The target is a DUF3263 domain-containing protein from Nocardioides.

Target sequence: MVDLSPRDRELLTVEREWWKYADAKDAAIRERLGLTPETYYRALSEIIDLPGALAHDPLLVKRLRRQRQARQRQRQEGRLGRFGGPTGH

Starting nanobody, numbered sequentially along the chain: QVQLVESGGGLVQAGGSLRLSCAASGRTDGLEIVGWFRQAPGKEREIVGAIDLFDGSTYYADSVRGRVTISRDYAQNTVYLQMNSLKPEDTAVYYCAATELPFVPPEYLGKAADYWGQGTQVTVSS

This is the structural model for those sequences.
Amino acid sequence: MVDLSPRDRELLTVEREWWKYADAKDAAIRERLGLTPETYYRALSEIIDLPGALAHDPLLVKRLRRQRQARQRQRQEGRLGRFGGPTGH
Amino acid sequence: QVQLVESGGGLVQAGGSLRLSCAASGRTDGLEIVGWFRQAPGKEREIVGAIDLFDGSTYYADSVRGRVTISRDYAQNTVYLQMNSLKPEDTAVYYCAATELPFVPPEYLGKAADYWGQGTQVTVSS
Repeated sequence: MVDLSPRDRELLTVEREWWKYADAKDAAIRERLGLTPETYYRALSEIIDLPGALAHDPLLVKRLRRQRQARQRQRQEGRLGRFGGPTGH
Repeated sequence: QVQLVESGGGLVQAGGSLRLSCAASGRTDGLEIVGWFRQAPGKEREIVGAIDLFDGSTYYADSVRGRVTISRDYAQNTVYLQMNSLKPEDTAVYYCAATELPFVPPEYLGKAADYWGQGTQVTVSS
């Protein structure tokens, strides 16, 4: 299994933590990871596909993967000109 | 490849109501979050609110909480901002914004938006 880099592990740690305020998470992203919010979420979406991410934090990674899969199914149901959201039932 | 066009702005008296529309066109099936921002003259742009297109969760800034509602029309690729009890301090250019990035909380939209509209003016007279 390919290990996550220390930064990728810390990114998953930041995502796992509970944040009362968005500004506190923004500060943590900047201070602990040296990232902008855009770069953080782009990296998160790539990291969760790595085998090492699943091994490192299986509950978080499975939850995020299920969330993304559910949204993809809804997009395919809604592709008749919708935003890709639920079918409206 | 996504274009956002705001409409519905105008002049309204204090205490009145107004509904803004954000029409999305292009490859819109990848959008995750859509939201509304405003910028008054001489001030920084600030979030008004945002909606997650899939789970319907919303975020509203404290300055407008209880006076605005964001809703979506999937069939027309349109997101609405209903504003009630309007005040002169609500006078601003209102922008629609959106992101395709997954996992972004709605309150983070302003830091993660891929697309911005050109804006629509709202003027609230006393």

All structures and binding outcomes described here are computed, and none has been measured.

Trial 1 makes L101Q in the binder's CDR3, where the leucine lies against target E38 and R42. The L101Q form is predicted to grip the target far less tightly than the parent, which is the starting design. No reliable binding pose emerges. Leucine probably covers the hydrocarbon stems of these charged side chains, a job that suits a polar amide poorly.

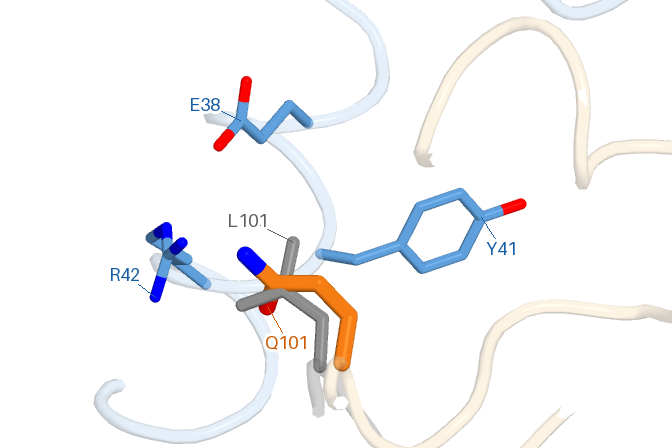
L101Q is shown beside target E38, Y41 and R42, with the old side chain gray, the new one orange and target residues blue. Here and below, any dashes link polar atoms that lie close in one sampled model; the text counts only contacts that most of the models share.

Trial 2 combines E32R/F103S. Binder E32, in CDR1, forms salt bridges with target R71 and R75, while F103, in CDR3, nestles among target L44, S45, I48, L64, Q67 and R68. The binder bearing both mutations falls far below the parent in predicted binding, and its placement is uncertain. Arginine would face like charges and serine would vacate a largely hydrophobic pocket. Either could be costly, and this trial cannot separate them.

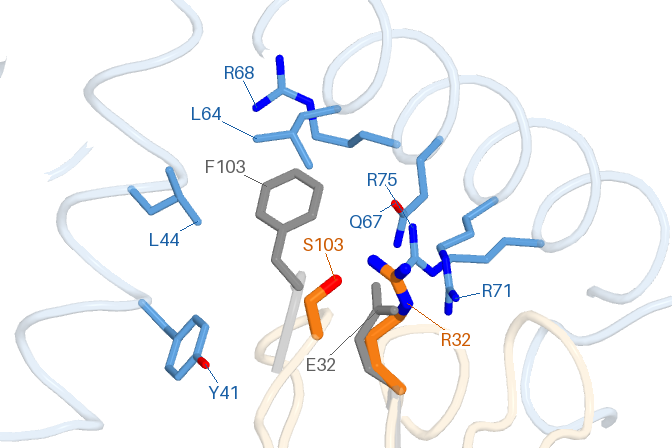
E32R/F103S is overlaid on the parent's pose, near target L44, L64, R71 and R75.

Trial 3 changes that pocket-filling phenylalanine alone, with F103L. One would expect this variant to bind much more weakly than the parent. It has no dependable pose. Leucine is still hydrophobic, so the pocket seems also to need the size or flat shape of the ring.

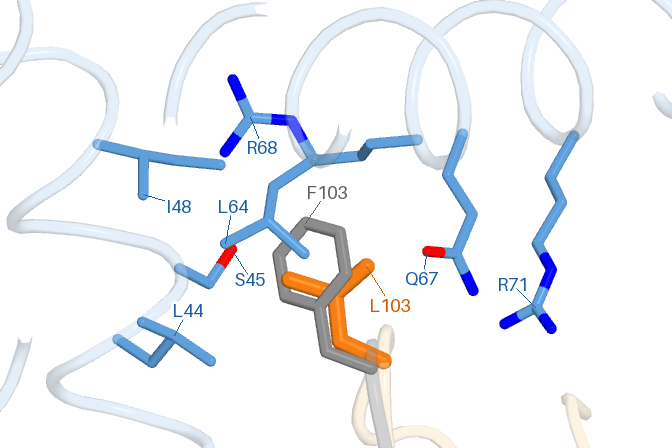
F103L is shown among target L44, I48, L64 and R68.

Trial 4 returns to the binder leucine resting on target E38 and R42. With L101S, predicted binding deteriorates sharply versus the parent, and the complex is poorly defined. Both a small and a longer polar residue now fare badly here, which suggests that nonpolar bulk is what matters.

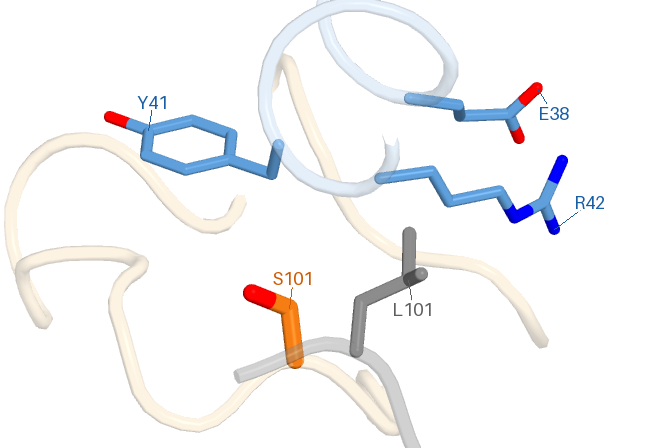
L101S is shown beside target E38, Y41 and R42.

Trial 5 makes G30L in CDR1, where the glycine only grazes target R75. Following G30L, predicted binding is essentially unaltered, and the parent stays. The leucine likewise just brushes R75. Elsewhere, binder D29 gains a backbone hydrogen bond with target R82, and framework Y74 meets target T87, without evident benefit. Position 30 appears to lie at a tolerant edge.

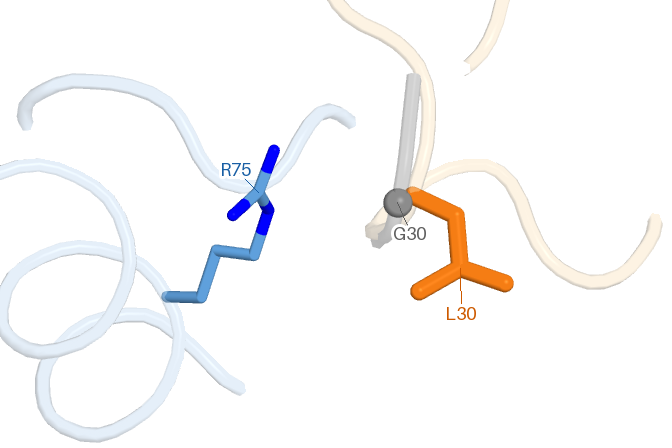
G30L is shown next to target R75.

Trial 6 makes E32W, replacing the binder glutamate that pairs with target R71 and R75. The E32W form is predicted to hold the target less tightly than the parent, and no trustworthy pose is found. Tryptophan can stack against arginine, but that apparently does not make up for the lost negative charge.

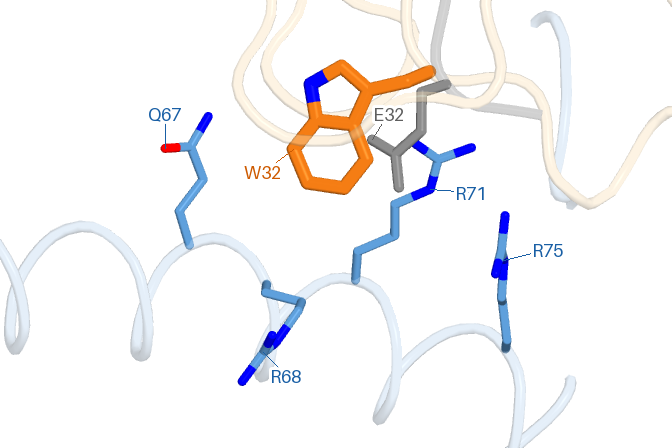
E32W is shown near target Q67, R68, R71 and R75.

Trial 7 pairs L101K/D114G in CDR3. Binder L101 leans on target E38 and R42, and D114 sits close to the like charge of E38. The binder bearing this pair is computed to underperform the parent by a wide margin, with no settled pose. Any relief from removing the acid is not enough. Losing the leucine is a plausible cause given the earlier trials, though glycine could also loosen the loop.

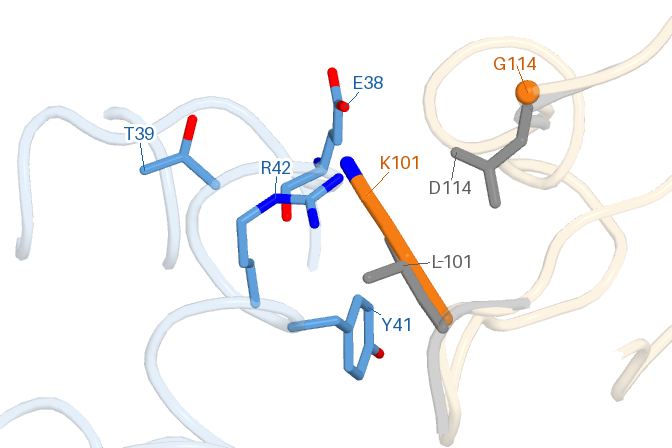
L101K/D114G is overlaid on the parent's pose, near target E38, Y41 and R42.

Trial 8 makes F103Q, at the binder ring surrounded by target L44, I48, L64 and their neighbors. One would expect this variant to bind far more weakly than the parent. Its position on the target is unresolved. As with leucine and serine, the likely problem is a pocket deprived of its ring, here compounded by a polar group among nonpolar side chains.

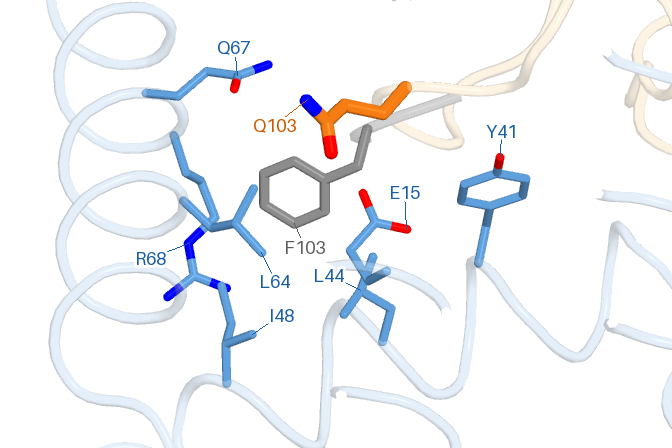
F103Q is overlaid on the parent's pose, among target Y41, L44, I48 and L64.

Trial 9 changes a CDR3 glycine that has no lasting contact with the target. With G110E, predicted binding improves, and this variant becomes the parent. The glutamate makes no lasting contact either, but binder F103 now also reaches target Y41, and binder K111 gains a salt bridge with target D23. The benefit may be indirect, since replacing a flexible glycine could steady the loop.

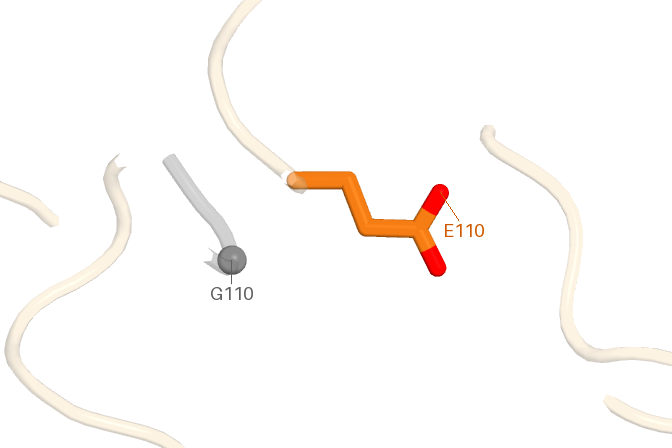
G110E is shown with no target residue close enough to be drawn.

Trial 10 makes P102M in CDR3, where the proline only skims target Y41 and S45. Following P102M, predicted binding is enhanced, and the parent now carries G110E/P102M. The methionine lies against target R68 and R71, and binder Y108 picks up target I29. A long, flexible, nonpolar side chain probably suits the arginine stems, which proline does not reach. The gain comes despite losing the hydrogen bond from binder D29's backbone to target R75 and the salt bridge from binder D55 to target R71.

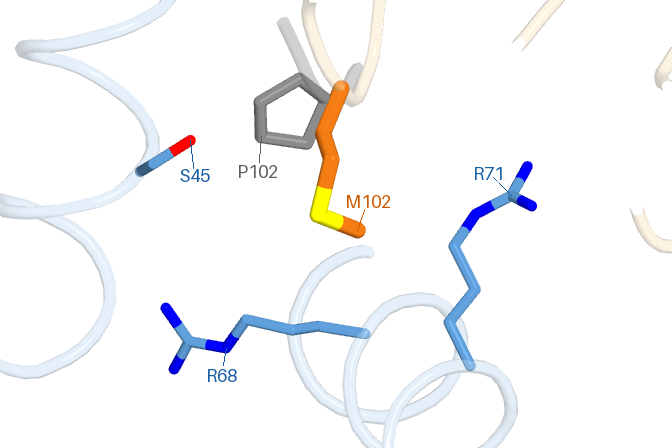
P102M is shown near target S45, R68 and R71.

Trial 11 makes K111W. This CDR3 lysine lies along target A22, D23 and D26 and forms a salt bridge with D23. The K111W form is predicted to grip the target much less tightly than the parent. Tryptophan settles against target D26, P37 and Y41 instead. Binder L101 loses target Y41, and binder Y108 loses both its hydrogen bond to D26 and its contact with I29. The ring seems to give up a charge pair while disturbing its neighbors.

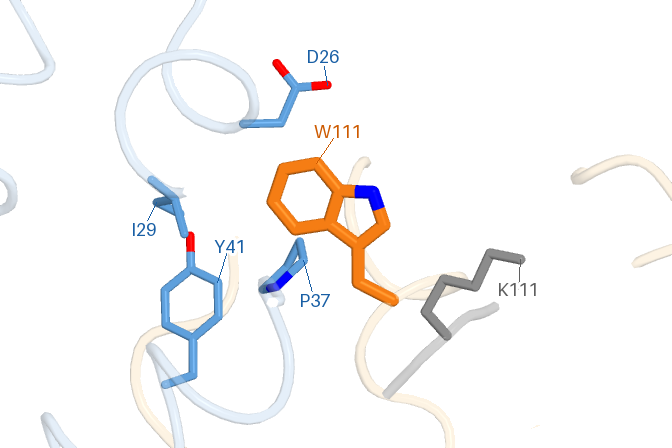
K111W is shown near target D26, P37 and Y41, with the parent overlaid on the new pose.

Trial 12 makes F54H in CDR2, where the phenylalanine rests on target R71 and Q74. The binder bearing F54H is predicted to perform like the parent and is not carried forward. Histidine keeps the R71 contact but not the one with Q74. A smaller flat ring against the arginine may be enough.

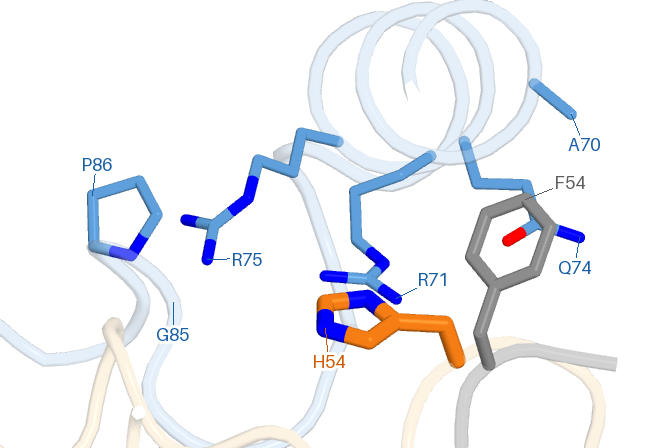
F54H is shown near target A70, R71, Q74 and R75.

Trial 13 makes K111E, reversing the binder charge beside target D23 and D26. One would expect this variant to bind far more weakly than the parent. The glutamate finds a salt bridge with target R30 and touches P37, but it also sits near the like charge of D26. Binder D29 regains its hydrogen bond to target R75, while F103 loses target Y41 and Y108 again loses its D26 hydrogen bond and I29 contact. The new pairing apparently cannot offset repulsion and a disturbed loop.

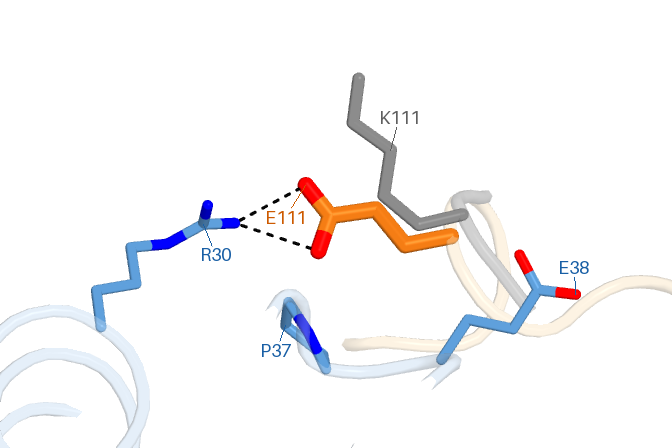
K111E is shown near target R30, P37 and E38, with the parent overlaid on the new pose.

Trial 14 swaps the same lysine, the partner of target D23, for arginine. With K111R, predicted binding deteriorates greatly versus the parent, and no convincing pose remains. Positive charge alone is therefore insufficient. Taken together, the substitutions here suggest that the site needs lysine's slim shape as well as its charge, though no contacts are available to confirm this for arginine.

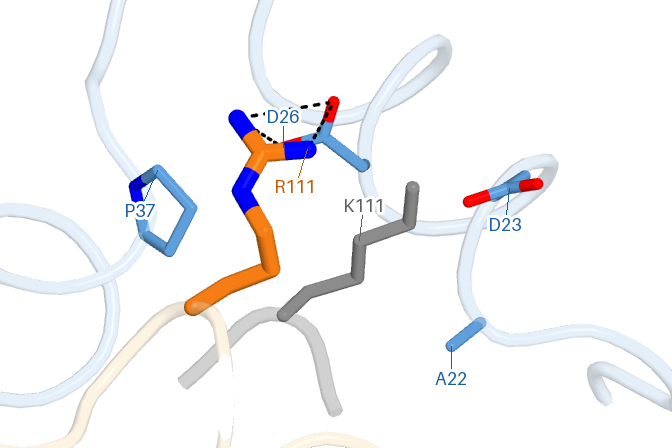
K111R is shown near target A22, D23, D26 and P37.

Trial 15 combines P106M/Y108M in CDR3. Binder P106 has no persistent target contact, whereas Y108 lies across target A22, K25, D26, I29, P37 and Y41 and hydrogen-bonds to D26. Following these mutations, predicted binding is enhanced, and both join the parent. M106 also stays clear of the target, and M108 covers the tyrosine's patch apart from I29, without the hydrogen bond. Binder D29 recovers its backbone bond to target R75, but F103 loses target S45, and K111 loses its D23 salt bridge and its packing against D26. These contacts do not explain the gain, and neither mutation can be credited alone.

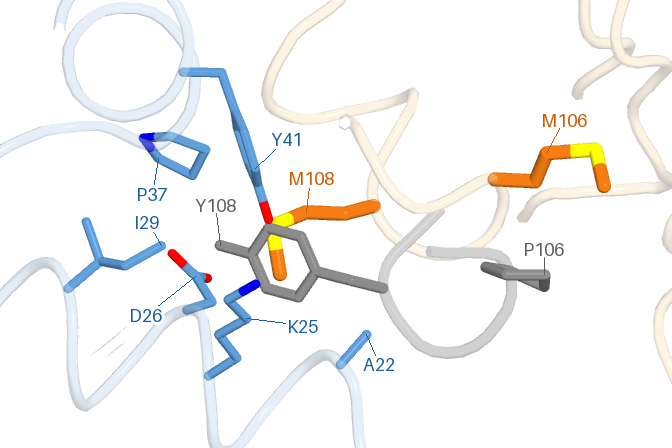
P106M/Y108M is shown with target A22, K25, D26, I29, P37 and Y41.

Trial 16 combines F54N/L101Y. In the current parent, F54 contacts target A70, R71 and Q74, with a backbone hydrogen bond to Q74, and L101 contacts target E38, Y41 and R42. The double mutant is predicted to grip the target far less tightly. N54 touches R71 and hydrogen-bonds to R75, while Y101 keeps Y41 and R42 but loses E38. Binder M102 gains target Q67 and K111 gains A22 and D23, but F103 loses Y41 and M108 loses K25. Removing the ring at 54, crowding position 101, or both could be responsible.

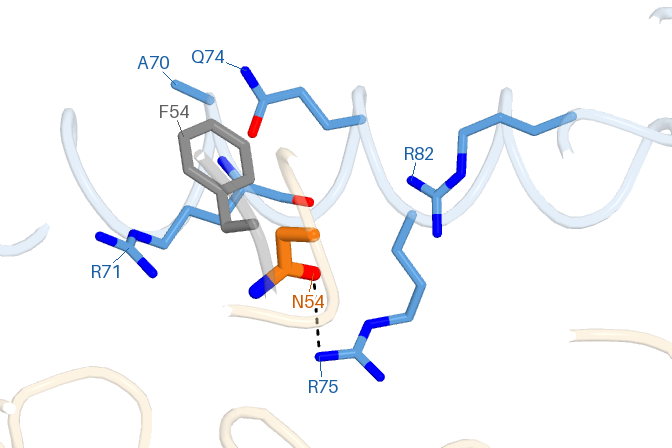
F54N is shown near target A70, R71, Q74 and R75.

Trial 17 makes A112V in CDR3, where the alanine has only a glancing contact with target E38. The binder bearing A112V is computed to perform about like the parent, which is retained. Valine reaches target P37, while binder M102 loses target R71, so a small gain and a small loss may cancel.

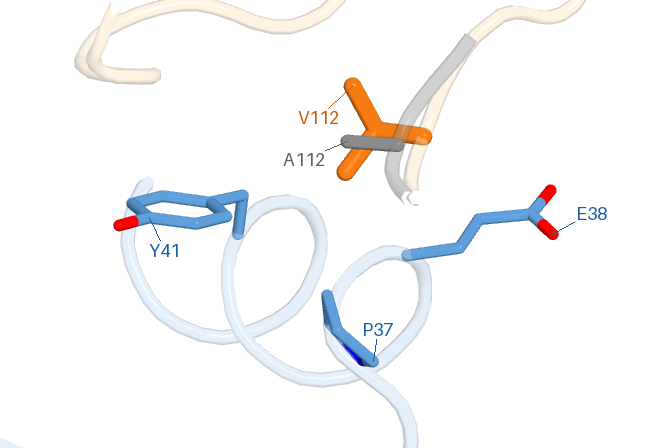
A112V is shown beside target P37, E38 and Y41.

Trial 18 makes D52E, lengthening the CDR2 acid that forms a salt bridge with target R71. One would expect this variant to bind much more weakly than the parent. The salt bridge survives, but binder F103 loses target Y41 and M108 loses target A22. The extra methylene may shift the binder and unseat CDR3, although these modest contact changes do not fully explain so large a drop.

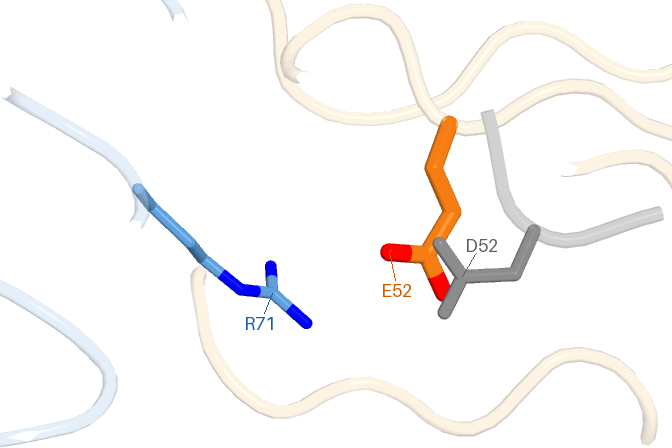
D52E is shown beside target R71.

The best design overall is the parent established in trial 15, carrying P102M/P106M/Y108M/G110E. It is predicted to bind far better than the starting nanobody, and its interface is modelled with confidence.

Final sequence: QVQLVESGGGLVQAGGSLRLSCAASGRTDGLEIVGWFRQAPGKEREIVGAIDLFDGSTYYADSVRGRVTISRDYAQNTVYLQMNSLKPEDTAVYYCAATELMFVPMEMLEKAADYWGQGTQVTVSS

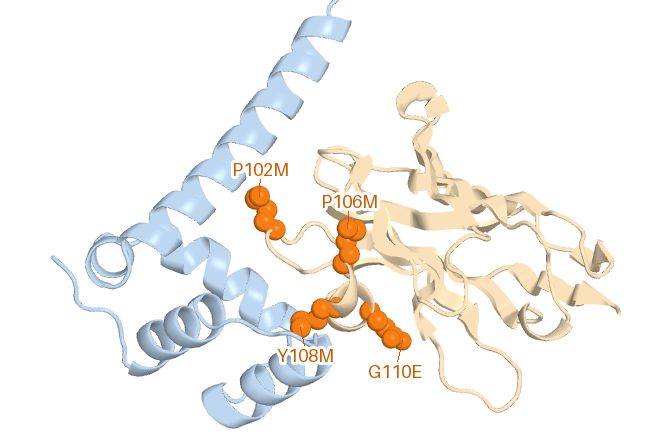
The whole final complex is shown with the target pale blue, the binder pale orange and the side chains that differ from the start as orange spheres.

For this target, the predictions favor a largely nonpolar CDR3 laid across the helices, with well-placed charges on either side. Binder position 103 prefers phenylalanine in the pocket formed by target Y41, L44, I48 and L64. Position 101 prefers leucine against E38, Y41 and R42, and position 102 does better with methionine than proline against R68 and R71. Binder V104 and P105 also rest on target Y41 but are untested. Methionine can cover the patch around target A22, D26 and P37 from position 108, though its benefit is seen only together with M106. Glutamate is favored over glycine at 110, despite making no steady contact.

On one side, the predictions favor binder E32 facing target R71 and R75, and the short acid D52 facing R71, with a phenylalanine or histidine ring nearby at 54. On the other, they favor lysine at 111, which pairs with target D26 in the final model. Added bulk at binder positions 30 and 112 makes little predicted difference. The changes to avoid are polar residues at 101 or 103, a smaller side chain at 103, and loss of the acid at 32. Even conservative swaps need caution, since D52E and K111R both keep the charge and both are predicted to weaken binding greatly.